Shaping a nanobody against a thioredoxin family protein

The target, a thioredoxin family protein from Actinomycetes, or possibly one domain of it: MTRQRRQIILLTQADCALCDHAKRVLVRVAADHPLAVEEIGLDTPAGRDLAVRHGVLFAPGVLLDGTPFGYGRLSEKKLRKALTRHAPPRTHE

The starting binder, a nanobody of 114 residues: QVQLQESGGGLVQAGGSLRLSCAASGSNLDGSEMGWYRQAPGKQREFVAISGPNISFSAGSVKGRFTISRDNAKNTVYLQMNSLEPEDTAVYYCNVYQGGRDYWGQGTQVTVSA

Structure prediction before any mutation:
Amino acid sequence: MTRQRRQIILLTQADCALCDHAKRVLVRVAADHPLAVEEIGLDTPAGRDLAVRHGVLFAPGVLLDGTPFGYGRLSEKKLRKALTRHAPPRTHE
Amino acid sequence: QVQLQESGGGLVQAGGSLRLSCAASGSNLDGSEMGWYRQAPGKQREFVAISGPNISFSAGSVKGRFTISRDNAKNTVYLQMNSLEPEDTAVYYCNVYQGGRDYWGQGTQVTVSA
């Protein structure tokens, strides 16, 4: 049965152990929850703009469905809890 | 006990390509996290790529050039390396995370000449 795919933007930088941890968490969670993940570097104009706009102070940053989820060490438990909540209905289509 | 054997390393000219393989034995890797790391002399081991059953990532420094893939029927993970640069010279290690433990291969040397 098809579940709605949740959208993750992962904001990363070079030499980032917490980013490596976040990628491992996302791989594990994606096994159970459909995710689409876009990785954007904080050294790009788009990444810097997103970090400023969403208050991401250091890598990695995580946006879930367009809103800030967190930054720094990504918690698998916290992410799974957020993903098990029912997503708001998409009524405009 | 999971045992990992890397292969496919070697000497290649800059701009060239290599495909690394990592064959696993002792356990079924279906559903496991599998990845590639590398270490150049005097440097920390560096994340290169990771694959789960449904999603994969490459490190920012190799994005667009290196692609991880897996063949669960062969219990094998691959790293396709394109547009190689001398800075890619390192020992490449296969990694499997399973049952709360990391398992590592012995490594395969990749040397990229100018």

The site centers on a target helix, where nonpolar Leu26, Val27 and Ala30 lie among charged Asp20, Lys23, Arg24 and Arg28. A neighboring strand adds Val37 and Glu39. Nothing here is measured: every structure and every verdict on binding comes from computation.

Nanobody residues are numbered sequentially along the chain, not by an antibody scheme. At the start, its CDR2 loop lays Ile50, Ile55 and Phe57 around the target's Val27. Glu33 in CDR1 forms a salt bridge with the target's Arg28, and Asp102 in CDR3 forms one with Arg24. Each step makes a replacement in the working design, meaning the best so far, and is judged against it.

Is the predicted effect of S51Q on affinity positive, negative, or null? Essentially null. The binder's Ser51, in CDR2, only grazes the target's Val27, and glutamine does the same. The longer polar side chain apparently finds nothing new to hold, so serine stays.

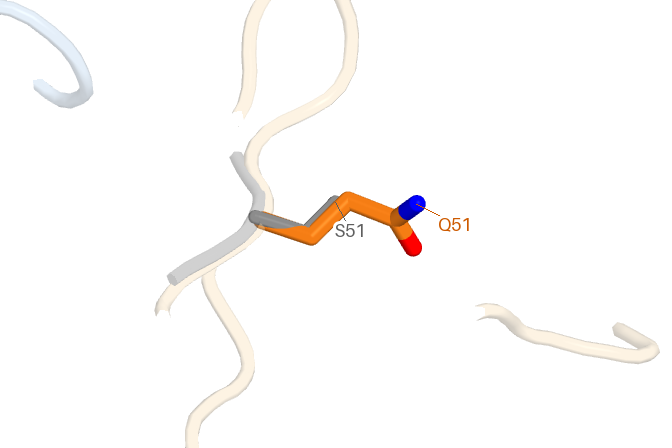
S51Q, with the old side chain gray and the new one orange; target residues, blue in these close-ups, are too distant to be drawn here. Here and below, any dashes link polar atoms that lie close in one sampled model; the discussion ignores those that don't recur across predictions.

True or false: A59L changes predicted binding very little. False; it deteriorates. The binder's Ala59, in CDR2, just brushes the target's Lys23, and with leucine there the complex cannot be modelled reliably. There may be too little room for a larger side chain. Alanine is kept.

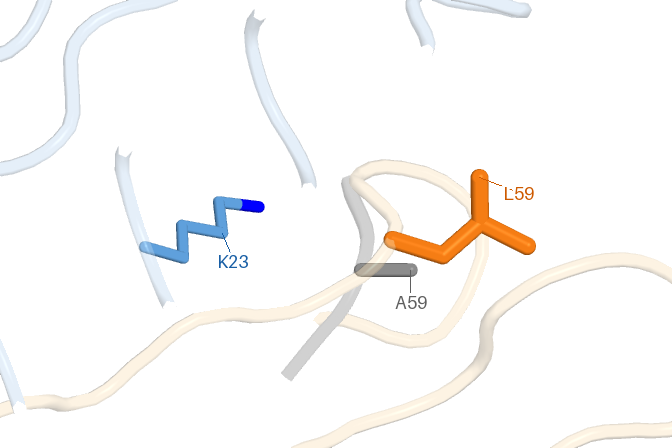
A59L beside the target's Lys23, with the variant laid onto the earlier pose.

Is the modelled interaction likely to be reinforced by F57Y? No, likely undermined. The binder's Phe57 rests against the target's Lys23, Leu26, Val27 and Val37, between helix and strand. Tyrosine adds only a hydroxyl, yet yields no dependable pose. Burying that polar group among nonpolar side chains is a plausible cost, and phenylalanine remains.

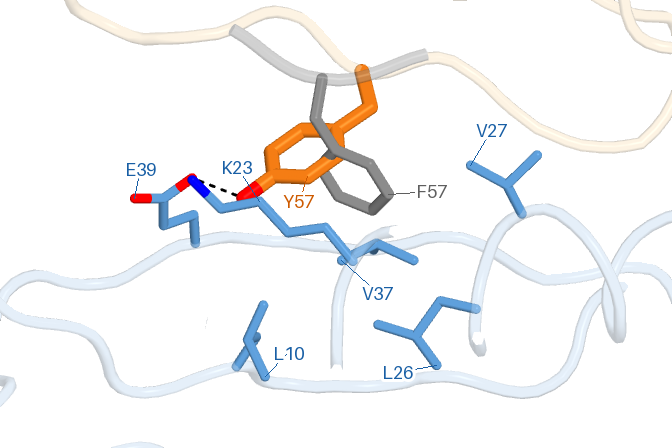
F57Y among the target's Lys23, Leu26, Val27, Val37 and Glu39.

How would P53E change the predicted interaction? It would strengthen it. Neither proline nor glutamate at this CDR2 position makes steady contact with the target, and the binder's Asn54 and Ile55 even lose their hydrogen bond and contact, respectively, with the target's Ala30. The contacts do not explain the gain, though removing a rigid proline may let the loop settle differently. Glu53 enters the working design.

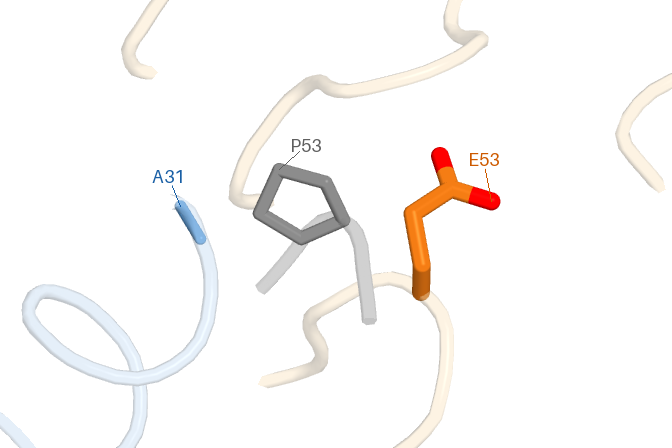
P53E near the target's Ala31.

Does I55L have a positive, negative, or null effect on computed affinity? About null. The binder's Ile55 now lies against the target's Val27 and Val37, and leucine reaches Leu26 and Ala30 as well. Wider nonpolar contact from this position brings no evident reward, so isoleucine stays.

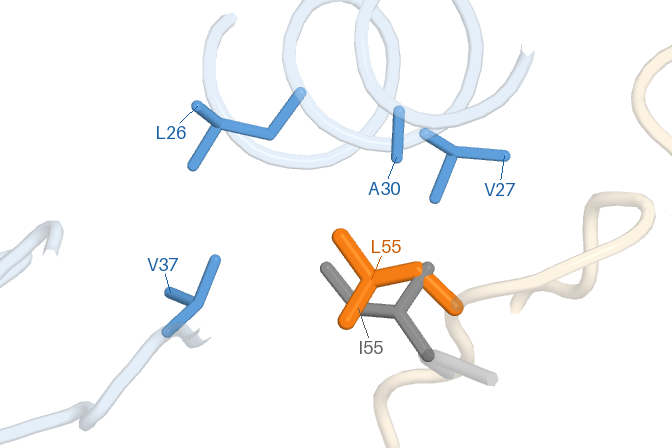
I55L with the target's Leu26, Val27, Ala30 and Val37.

True or false: compared with the working design, G52W makes little difference to predicted binding. False; it deteriorates sharply. The binder's Gly52, in CDR2, sits at the edge of contact with the target's Val27. Tryptophan leaves the binder without a credible placement, perhaps because the loop passes too close to the helix to fit a side chain. The replacement is dropped.

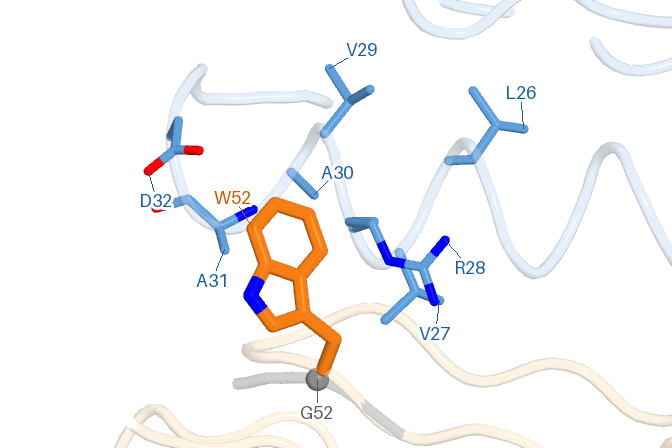
G52W laid onto the earlier pose, beside the target's Leu26 through Asp32.

Is G52S likely to reinforce the computed interaction? No, likely undermined, and severely. Even small serine, in place of the glycine skimming the target's Val27, gives no trustworthy pose. This suggests that the position needs glycine itself, either for close approach or for backbone angles that other residues adopt poorly. Gly52 is retained.

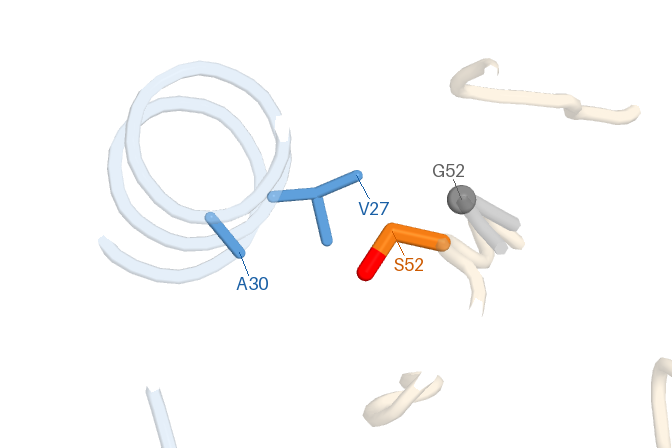
G52S near the target's Val27 and Ala30.

How would E33H alter the modelled interaction? It likely wouldn't. The binder's Glu33 leans on the target's Val27 and Arg28 and pairs with the arginine's charge. Histidine keeps both contacts but gives up the salt bridge, which therefore seems to contribute little on balance. The working design is unchanged.

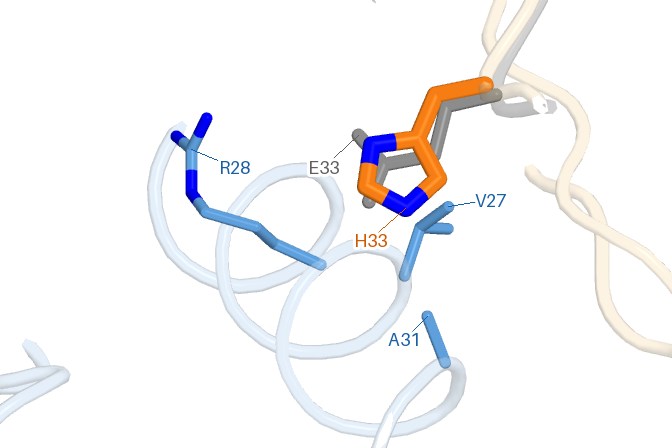
E33H with the target's Val27, Arg28 and Ala31.

Is the expected effect of I50A on affinity positive, negative, or null? Strongly negative. The binder's Ile50 presses against the target's Arg24 and Val27, and with alanine no convincing complex emerges. Trimming the side chain probably leaves a gap in the middle of the interface. Isoleucine stays.

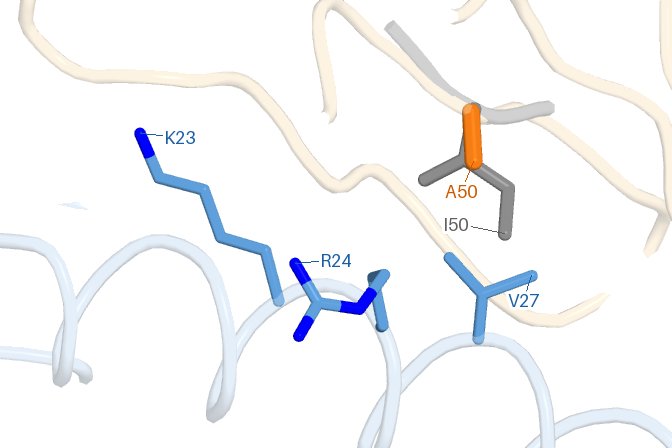
I50A laid onto the earlier pose, with the target's Lys23, Arg24 and Val27.

True or false: predicted binding is much the same after E33I. False; it improves greatly. Like histidine, isoleucine keeps the contacts with the target's Val27 and Arg28 without the salt bridge, and the binder's Ile55 also regains contact with Ala30. Since histidine brings no gain, removing the charge seems insufficient. A branched nonpolar side chain probably suits Val27 and the hydrocarbon stem of Arg28 better. Ile33 joins Glu53 in the working design.

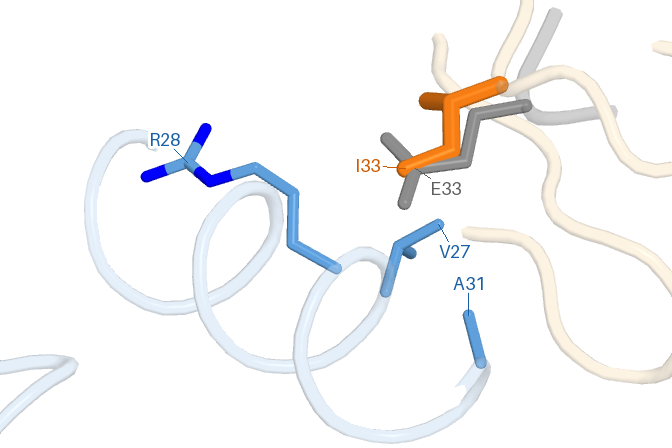
E33I with the target's Val27, Arg28 and Ala31.

Is the predicted interaction likely to be reinforced by F57W? No, likely left as is. Tryptophan meets the same target residues as phenylalanine: Lys23, Leu26, Val27 and Val37. The binder shifts, moving its Ile33 from the target's Arg28 to Arg24 and its framework Phe47 from Asp20 and Arg24 to Lys23, while its Gln44 reaches Asp15. A larger, mostly nonpolar ring seems acceptable but offers no advantage, so Phe57 stays.

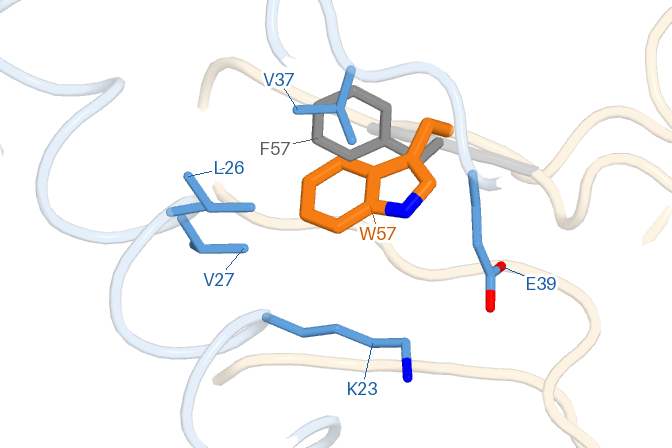
F57W with the target's Lys23, Leu26, Val27, Val37 and Glu39, the old binder laid onto the new pose.

How would F57Y change the computed interaction now that Ile33 and Glu53 are present? It would weaken it greatly. Tyrosine holds on to the target's Lys23 and Val27 but loses Leu26 and Val37. The binder's Ile55 also parts from Ala30, and its Lys63 lifts away from Glu39. With the bulkier tryptophan tolerated, the hydroxyl is a likelier culprit than size. Tyrosine is again set aside.

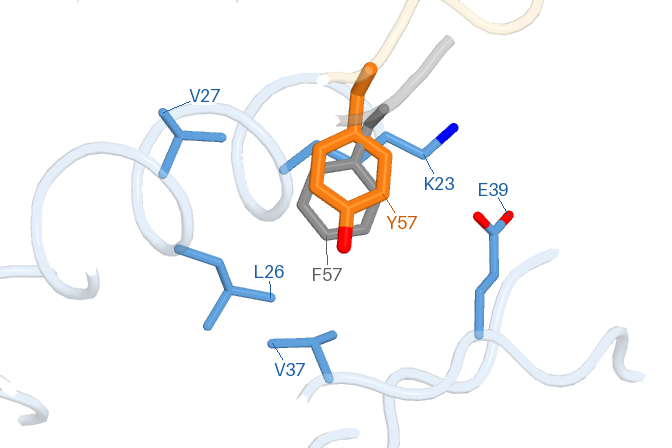
F57Y with the target's Lys23, Leu26, Val27, Val37 and Glu39.

Is the effect of F57S on predicted affinity positive, negative, or null? Negative, by a wide margin. Serine touches only the target's Lys23, abandoning Leu26, Val27 and Val37. A short polar side chain presumably cannot cover the patch that the ring fills. Phenylalanine is kept.

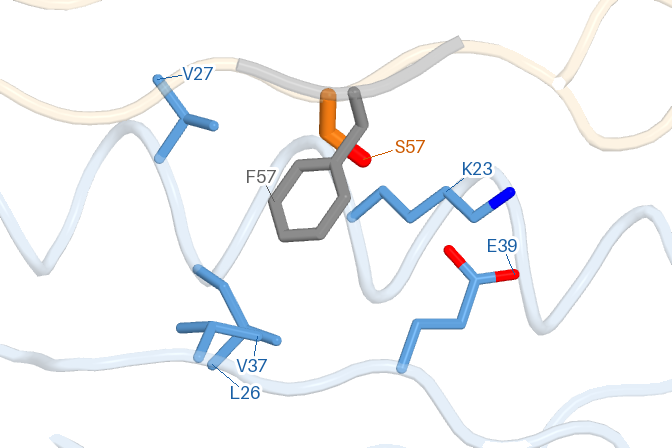
F57S shown with the target's Lys23, Leu26, Val27, Val37 and Glu39.

True or false: A59Y has little effect on modelled binding. False; it deteriorates badly. The binder's Ala59 lies just within reach of the target's Asp20 and Lys23, and tyrosine, like leucine earlier, leaves the pose uncertain. Both results point to a cramped position, and alanine remains.

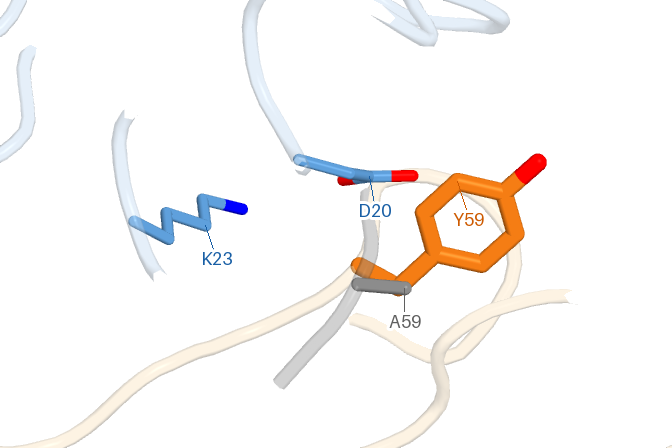
A59Y laid onto the earlier pose, beside the target's Asp20 and Lys23.

Is F57H likely to reinforce the predicted interaction? No, likely undermined to a large degree. With histidine replacing the ring that covers the target's Lys23, Leu26, Val27 and Val37, no reliable complex is found. Being aromatic is apparently not enough when the ring is smaller and more polar. The working design keeps Phe57.

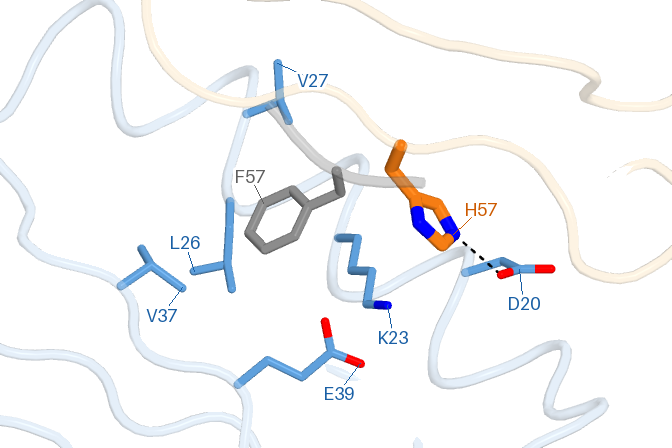
F57H among the target's Asp20, Lys23, Leu26, Val27, Val37 and Glu39.

How would S58K change the expected interaction? It would weaken it considerably. The binder's Ser58, in CDR2, hydrogen-bonds through its backbone to the target's Lys23. With lysine that bond is gone, and the new residue only grazes Glu39. The binder's Lys63 also loses its salt bridge to Glu39, and its Phe47 trades Arg24 for Lys23. A long positive side chain may unsettle a stretch already close to other lysines. Serine stays.

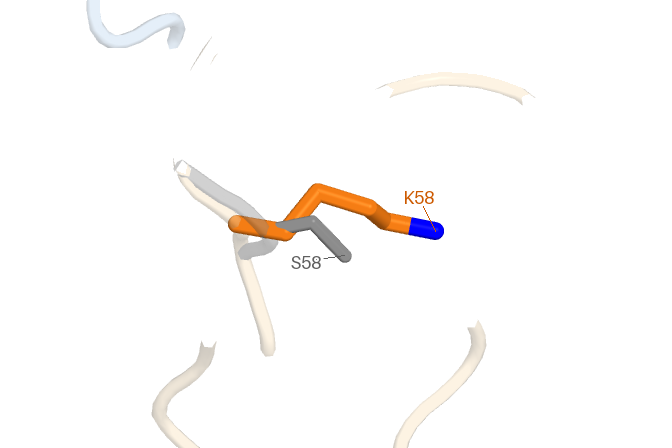
S58K, with the old binder laid onto the new pose and no target residue near enough to draw.

Is the computed effect of F57V on affinity positive, negative, or null? Heavily negative. Valine reaches only the target's Val37, letting go of Lys23, Leu26 and Val27. The binder shifts, bringing its Ile33 onto Arg24 and its framework Tyr37 into a hydrogen bond with Asp20, but this does not make up the loss. The position seems to need size as well as nonpolar character, so phenylalanine remains.

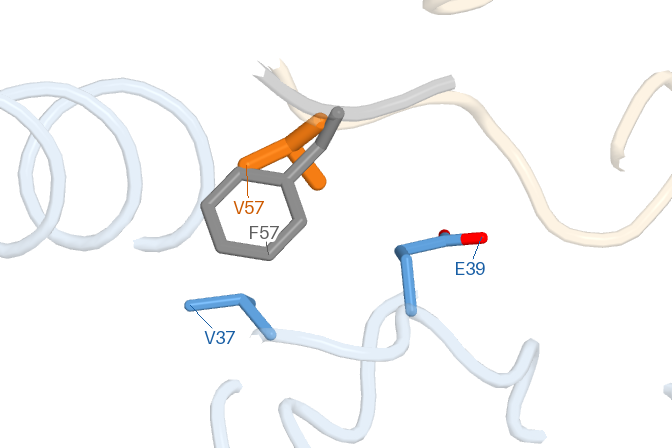
F57V with the target's Val37 and Glu39, the old binder laid onto the new pose.

True or false: I55D changes predicted binding very little. False; it improves. The binder's Ile55 contacts the target's Val27, Ala30 and Val37, whereas aspartate retains only Ala30. The binder shifts: its Ile33 moves from Arg28 to Arg24, its Tyr37 hydrogen-bonds to Asp20, its Gln44 meets Ala14, and its Phe47 leaves Asp20 and Arg24. Much of this rearrangement also accompanies F57V, so the contacts alone do not explain the gain. Together with the neutral leucine result, it suggests that nonpolar bulk is dispensable here. Asp55 is carried forward.

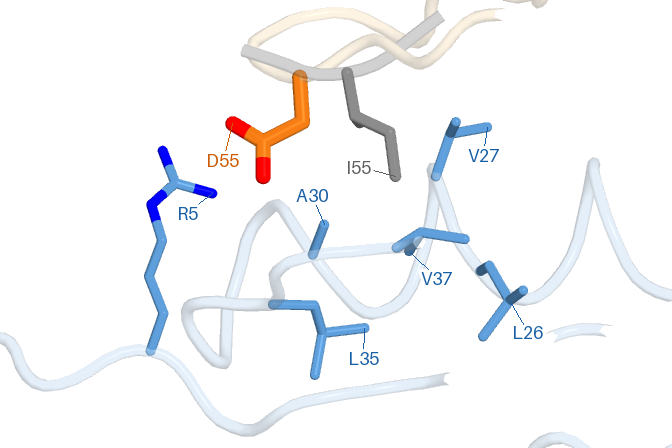
I55D with the target's Arg5, Leu26, Val27, Ala30, Leu35 and Val37.

The best design overall combines E33I, P53E and I55D. It is predicted to bind far better than the starting nanobody, and its interface is modelled with confidence.

Its sequence: QVQLQESGGGLVQAGGSLRLSCAASGSNLDGSIMGWYRQAPGKQREFVAISGENDSFSAGSVKGRFTISRDNAKNTVYLQMNSLEPEDTAVYYCNVYQGGRDYWGQGTQVTVSA

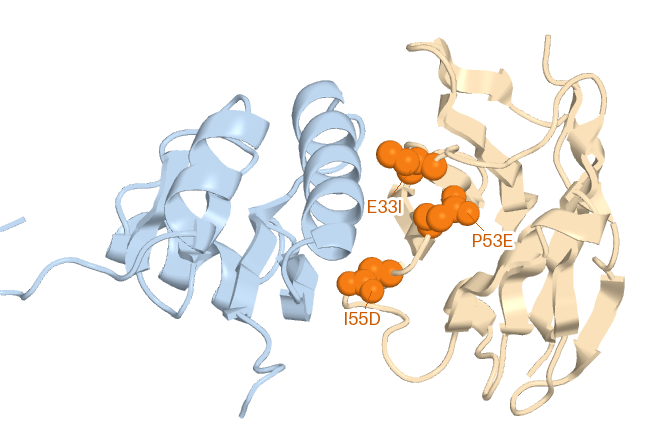
The final complex, with the target pale blue, the binder pale orange and the side chains that differ from the start as orange spheres.

For this target, the predictions favor nonpolar cover over Val27 and its neighbors. Binder position 57 needs a large, nonpolar aromatic ring spanning the target's Lys23, Leu26, Val27 and Val37: phenylalanine, or about equally tryptophan. Isoleucines at binder positions 33 and 50 fit against Val27 and Arg24, and at 33 isoleucine outperforms a salt-bridging glutamate.

Polar contacts surround this core in the final model, although none is tested directly. The binder's Asp102 pairs with the target's Arg24, its Tyr37 hydrogen-bonds to Asp20, and its Gly60 backbone hydrogen-bonds to Glu39. The predictions also favor glutamate at binder position 53 and aspartate at 55, for reasons the contacts leave open. They argue against replacing the binder's Gly52, shrinking Ile50, enlarging Ala59, putting lysine at 58, or giving position 57 a small or polar side chain, tyrosine included.